The target was the acyl-CoA thioester hydrolase YbgC: MYIAETTLRVRYAETDQMGYVYYGNYASFYEIGRTEALRSLGFSYRQMEEEMGVMMPVLDLHVQFKAPAYYDDELRVEVRIPELPQTRMRFDYRLYNTGGKLINEGSTTLVFVNKASGRPCRAPEALRTVLEPYYT

The starting design was a 64-residue minibinder: MVRVPWTFPLSDLLELRIELTIDDPPEEGMSEDEARELLERVARQTAEHYRRRVRRQLRRARDQ

The predicted pose of the binder on its target:
Amino acid sequence: MYIAETTLRVRYAETDQMGYVYYGNYASFYEIGRTEALRSLGFSYRQMEEEMGVMMPVLDLHVQFKAPAYYDDELRVEVRIPELPQTRMRFDYRLYNTGGKLINEGSTTLVFVNKASGRPCRAPEALRTVLEPYYT
Amino acid sequence: MVRVPWTFPLSDLLELRIELTIDDPPEEGMSEDEARELLERVARQTAEHYRRRVRRQLRRARDQ
Repeated sequence: MYIAETTLRVRYAETDQMGYVYYGNYASFYEIGRTEALRSLGFSYRQMEEEMGVMMPVLDLHVQFKAPAYYDDELRVEVRIPELPQTRMRFDYRLYNTGGKLINEGSTTLVFVNKASGRPCRAPEALRTVLEPYYT
Repeated sequence: MVRVPWTFPLSDLLELRIELTIDDPPEEGMSEDEARELLERVARQTAEHYRRRVRRQLRRARDQ
């Protein structure tokens, strides 16, 4: 399966007055991770939307809050694409703090949607082609 | 641990499911009810954000 990693630094804007990340911001951290994973494959949301006419709404979001993260923490965001996409694309996430502790994990399932019709469609063939070697 | 699932509309054709789980509360003394209320607020806020994005993207496509 395809596995990607990126790091991010927690900013004040992402924390509350108690100094830890607001729970709603983990979905945003997931988006950072999956966007970078797609970019590492040569794809961006903008390219898919503008050049291929395909958007990718989230249909399913799971978040498990295991431990807090704090202002100025460096988080390692691991993204796994467990299966070759067809109409849907699943991403699995694991967030690790500086000490290597798993503090958050979750998943998203996105659906490919034809922008003109608003209806689900298949993943772009170019995306499936670059991913295929990781699935045998 | 507190686990709360929700379902929200995104469009006429699409539905969003959100499931949030807290293993350990971040603050000492947070009750199960307080945790559920927090997760509900997070779920509603997240769903509204996703719904607005989907509606905007579909509207832009029709206007092009």

The site centered on a target strand running from Leu59 to Phe65. The binder's second strand paired with it through backbone hydrogen bonds, laying Leu16, Ile18 and Leu20 against hydrophobic side chains. Alongside, the binder's helix stretched from target Tyr22 and Tyr23 toward Met55, and a binder loop reached target Tyr20. All structures and outcomes here were computed, not measured.

The first variant, M30L + S31T, scored about the same as the starting design. Neither loop position held a steady contact with the target before or after. Binder Pro26 slipped away from target Tyr20 and Tyr23 at no evident cost.

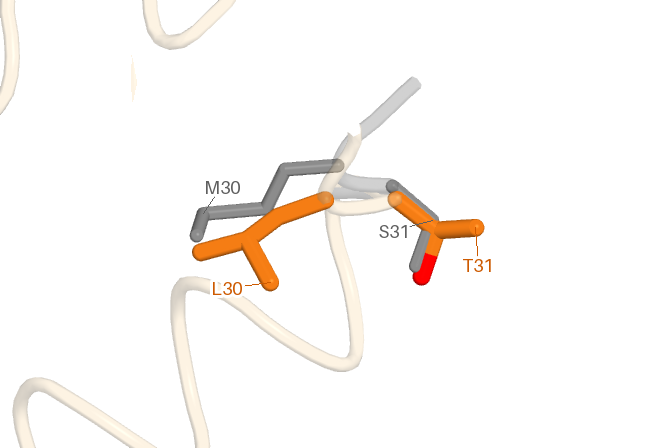
M30L + S31T, with old side chains gray and new ones orange; target residues, blue in the close-ups, are too distant to appear here. The close-ups each come from a single predicted structure, whose polar contacts are dashed; some don't hold up in repeat predictions, and the text doesn't count them.

Q57A also left the modelled interface about level. In the helix, Gln57 had hydrogen-bonded to target Glu49 and rested on Met55. Alanine kept only the Met55 contact, suggesting that the hydrogen bond contributed little.

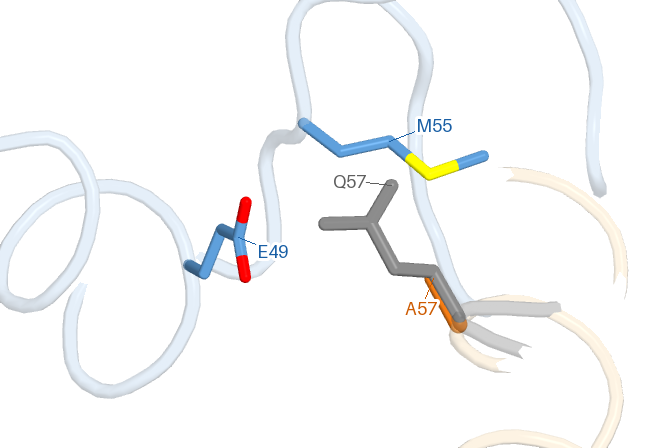
Q57A beside target Glu49 and Met55.

T46I made no appreciable difference to the score. Threonine in the helix had only grazed target Ala27 and Leu61, whereas the more hydrophobic isoleucine packed against both and against Gly24. Extra contact alone did not make a better design.

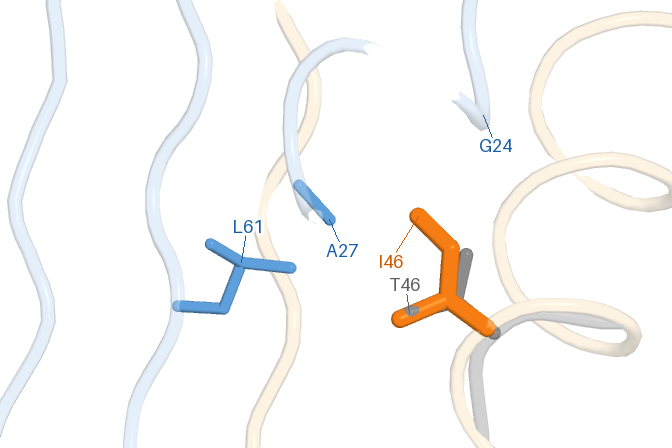
T46I with target Gly24, Ala27 and Leu61.

With L38V, the score held steady. The shorter valine still reached target Tyr23 from the helix, and binder Pro26 again lost its contacts with target Tyr20 and Tyr23.

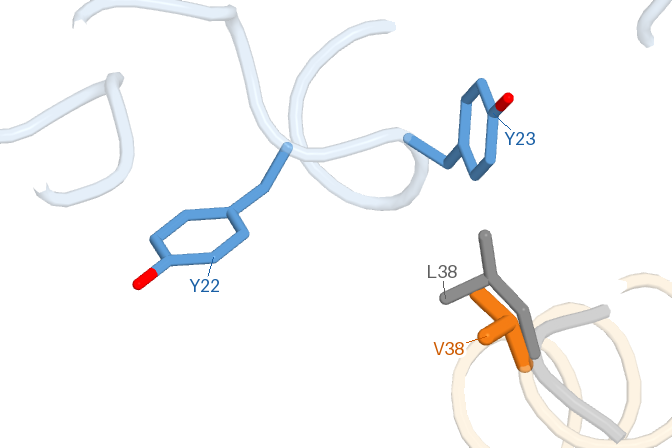
L38V near target Tyr22 and Tyr23.

E27I came out roughly even with the starting design. The loop glutamate had packed against target Tyr20 and hydrogen-bonded to it. Isoleucine gave up that bond but touched both Tyr20 and Tyr23, while binder Pro26 left target Tyr20. The gains and losses may have balanced.

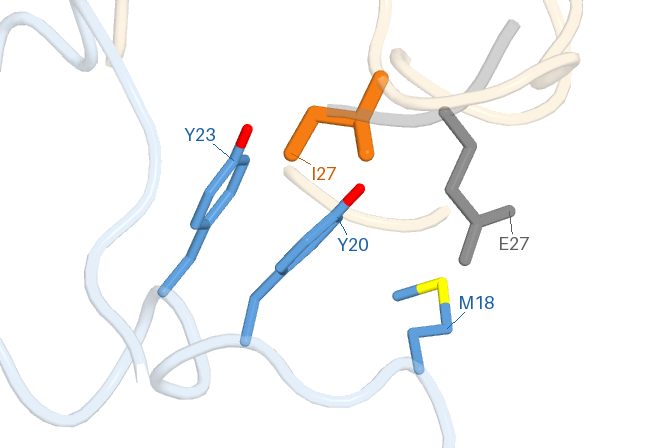
E27I with target Met18, Tyr20 and Tyr23.

With I18M + L39F, the modelled interface deteriorated. Both positions kept their target partners, Leu61 for strand position 18 and Tyr23 and Phe65 for helix position 39. Elsewhere, binder Ile22 and Pro26 lost target Tyr23 and Tyr20, respectively, while binder Leu14 and Leu16 gained target Val113 and Asp60. The new shapes may have shifted the packing, though neither replacement was tested alone.

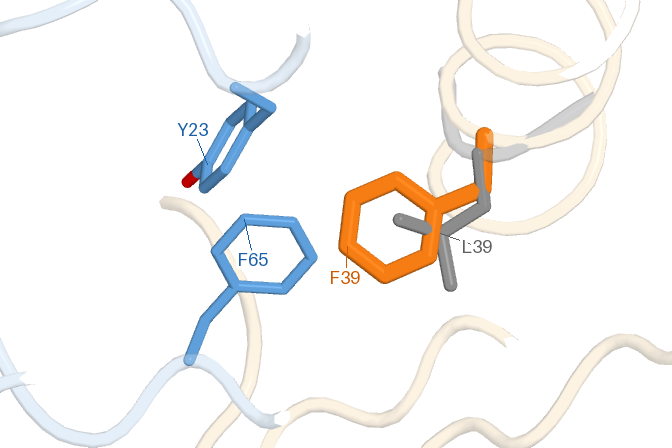
L39F against target Tyr23 and Phe65.

E15Q + Q57A was neutral by the score. Strand position 15 only brushed target Leu59, whether charged or not. Binder Ala57 once more kept target Met55 and gave up the bond to Glu49.

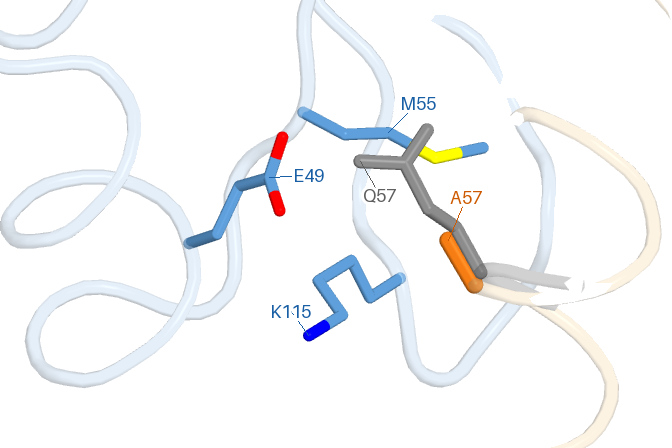
Q57A with target Glu49, Met55 and Lys115.

L14Q + D23S brought no real change. In the loops flanking the binder's pairing strand, Gln14 still lay against target Leu59, and Ser23 preserved the hydrogen bonds to target Gln64 and the Phe65 backbone. Aspartate's salt bridge to target Lys66 and its packing against Gln64 disappeared, so both seemed dispensable.

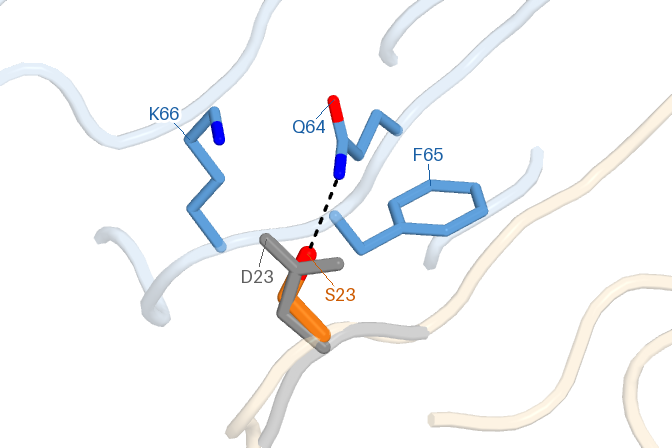
D23S beside target Gln64, Phe65 and Lys66.

L10G + L20N was far inferior by the score. Binder Leu20 had sat against target Val63 and Phe65, but asparagine retained only Phe65. Glycine at loop position 10 lost a faint touch on target Val58 and Leu59, and binder Leu13 parted from target Arg119. A polar amide in a hydrophobic patch was a plausible cause, but glycine could also have loosened the loop.

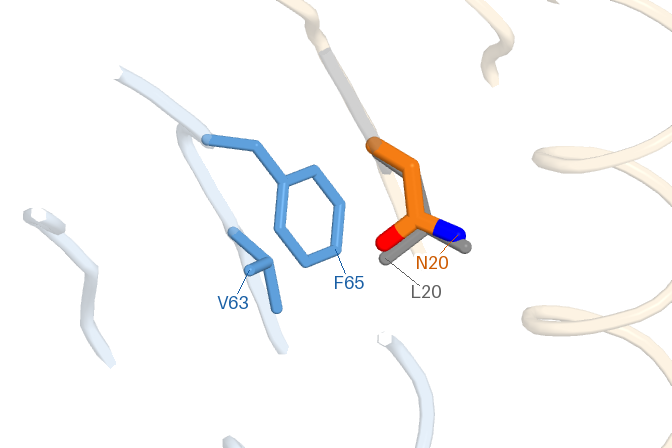
L20N facing target Val63 and Phe65.

T21M neither improved nor worsened the modelled interface. Like threonine, methionine made backbone hydrogen bonds to target Val63 and Phe65 and lay against Gln64. Strand pairing uses main-chain atoms, which probably explained the tolerance.

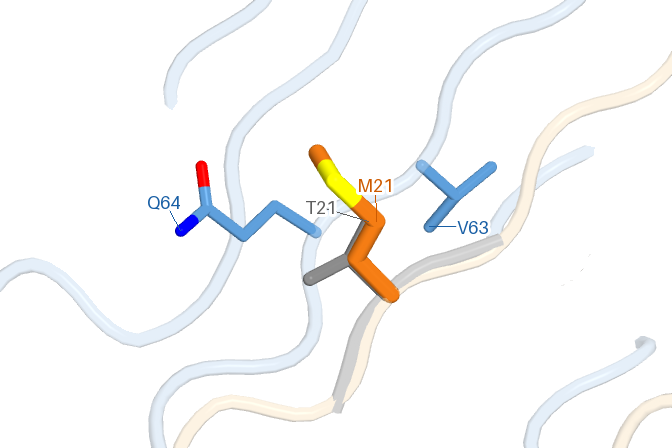
T21M alongside target Val63 and Gln64.

The score was essentially unchanged by Q45E. Glutamate resembles glutamine in shape and can also accept a hydrogen bond, and this helix position kept its bond to target Tyr22.

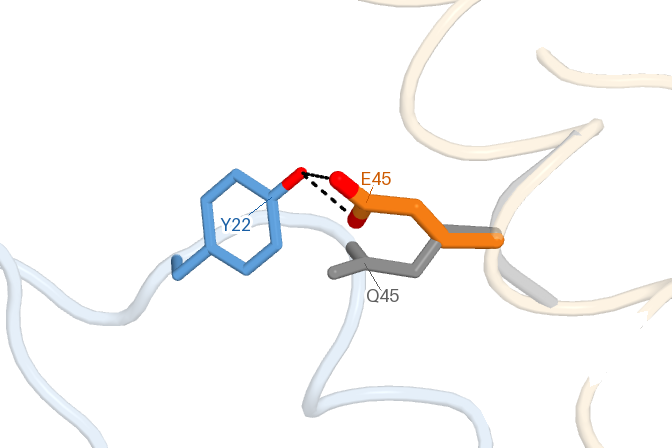
Q45E next to target Tyr22.

R17H scored on a par with the starting design, which remained the best design so far. Histidine preserved the backbone bonds to target Leu59 and Leu61, as well as the contact with Asp60.

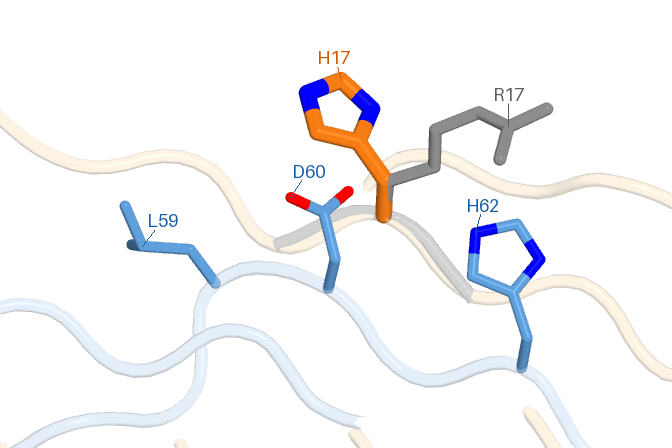
R17H with target Leu59, Asp60 and His62.

With W6R + M30L, the modelled interface improved, and both replacements were carried forward. Position 6, in the binder's first strand, had no stable target contact as either residue. Binder Leu30 now touched target Met18, while binder Glu19 lost its hydrogen bond to target His62 and binder Pro26 left target Tyr20 and Tyr23. The new hydrophobic contact may have helped, but M30L had produced neither that contact nor a gain alongside S31T. An indirect effect of W6R was possible, and the contacts did not settle the cause.

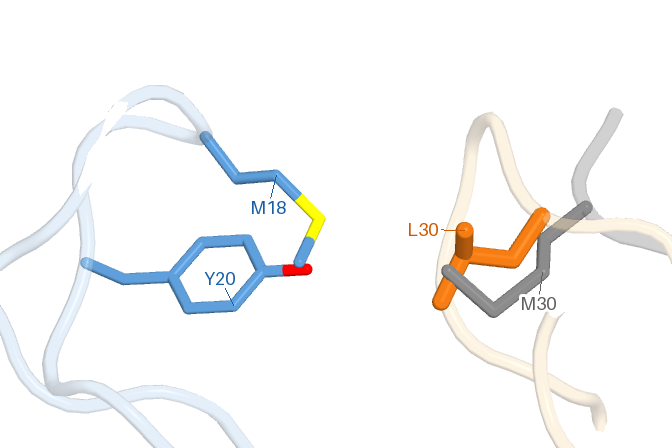
M30L near target Met18 and Tyr20.

L16W made the modelled interface deteriorate sharply relative to the new best design so far. Leucine had fitted against target Val58 and Leu59, whereas tryptophan kept only Leu59. Binder Glu28 gained a contact with target Tyr20, but binder Asp23 lost its backbone bond to target Phe65. The bulky ring may have fitted poorly enough to disturb the far end of the pairing.

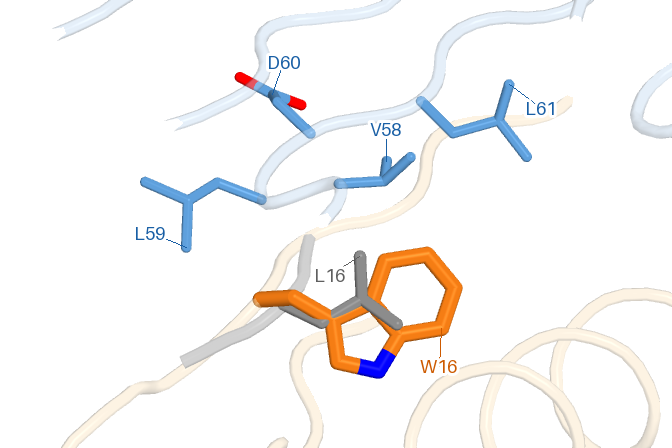
L16W with target Val58, Leu59, Asp60 and Leu61.

Q57G scored much like the best design so far. Glycine lost the hydrogen bond to target Glu49 and only skimmed Met55 and Lys115. Together with the alanine variants, this suggested that little depended on the side chain at position 57.

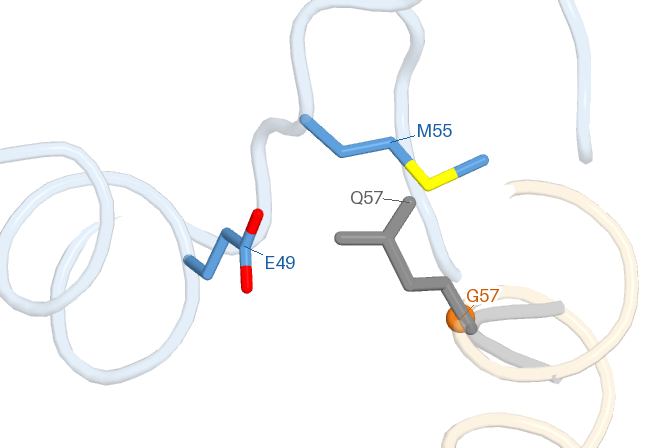
Q57G beside target Glu49 and Met55.

L16D + T21V proved markedly inferior by the score. Binder Leu16 had contacted target Val58 and Leu59, and binder Thr21 had paired with target Val63 and Phe65, but the variant could not be placed reliably on the target. A charge at hydrophobic position 16 was the likelier cause, since position 21 had accepted methionine, although the two effects were not separated.

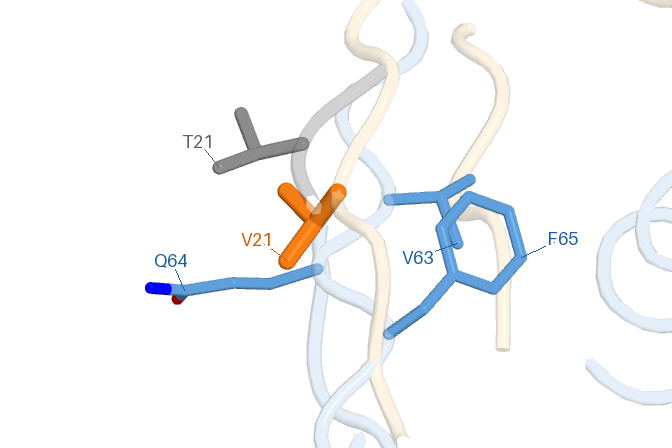
T21V with target Val63, Gln64 and Phe65, the variant superimposed on the earlier design's pose.

R17K left the score about where it was. In the best design so far, Arg17 formed a salt bridge with target Asp60. Lysine lost it but kept the backbone bonds to target Leu59 and Leu61, again pointing to the main chain as what mattered here.

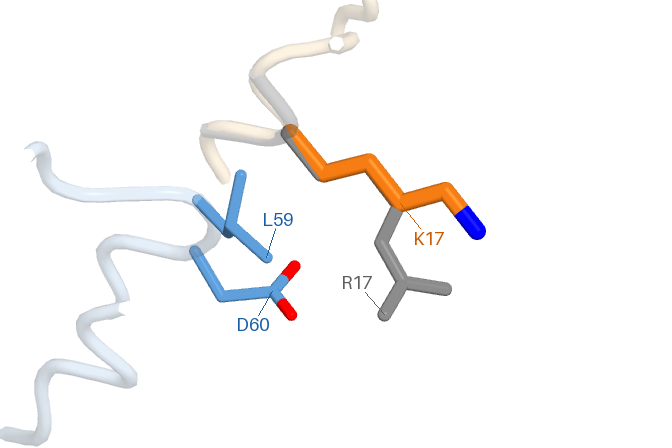
R17K near target Leu59 and Asp60.

E28F was superior by the score and was kept. The loop glutamate had made no lasting target contact. Phenylalanine settled among target Tyr20, Tyr23, Phe65, Lys66, Ala67 and Pro68, and its backbone hydrogen-bonded to Tyr20. Neighboring binder Glu27 gained contacts with target Ala67 and Pro68 and a salt bridge to Lys101, while binder Leu39 lost target Tyr23. The gain probably came from seating a ring in this aromatic-rich pocket, perhaps helped by the rearranged loop.

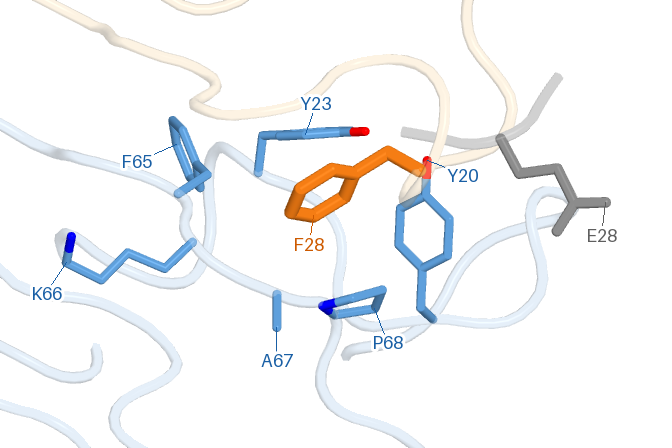
E28F among target Tyr20, Tyr23, Phe65, Lys66, Ala67 and Pro68, with the old binder superimposed on the new pose.

The best design overall carried W6R + M30L + E28F. It was superior to the start by the score, and its interface was predicted with confidence, although binder Leu30 no longer held its contact with target Met18.

Its sequence was: MVRVPRTFPLSDLLELRIELTIDDPPEFGLSEDEARELLERVARQTAEHYRRRVRRQLRRARDQ

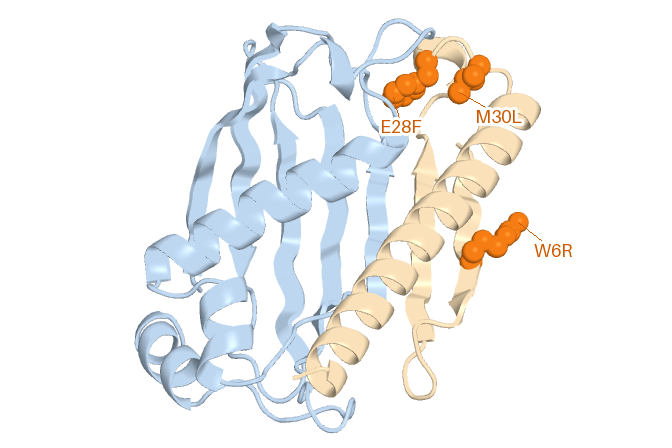
The final complex, with the target pale blue, the binder pale orange and side chains that differ from the start as orange spheres.

Taken together, the predictions favored a binder that paired a strand with target Leu59 to Phe65 and backed that pairing with well-fitted hydrophobic side chains. That meant leucine at binder position 16 against target Val58 and Leu59 and, on the less direct evidence of double replacements, keeping binder Ile18, Leu20 and Leu39 against target Leu61, Val63 and Phe65. They also favored phenylalanine at loop position 28, in the pocket around target Tyr20, Tyr23 and Phe65, and binder Arg6 and Leu30 as a pair.

Binder positions 17, 21 and 23 accepted other side chains while their backbone bonds persisted, and helix positions 38, 45, 46 and 57 were indifferent to the replacements tried. What the predictions argued against was a bulky ring at position 16 and, most likely, charged or polar residues at positions 16 and 20, on the hydrophobic face of the pairing strand.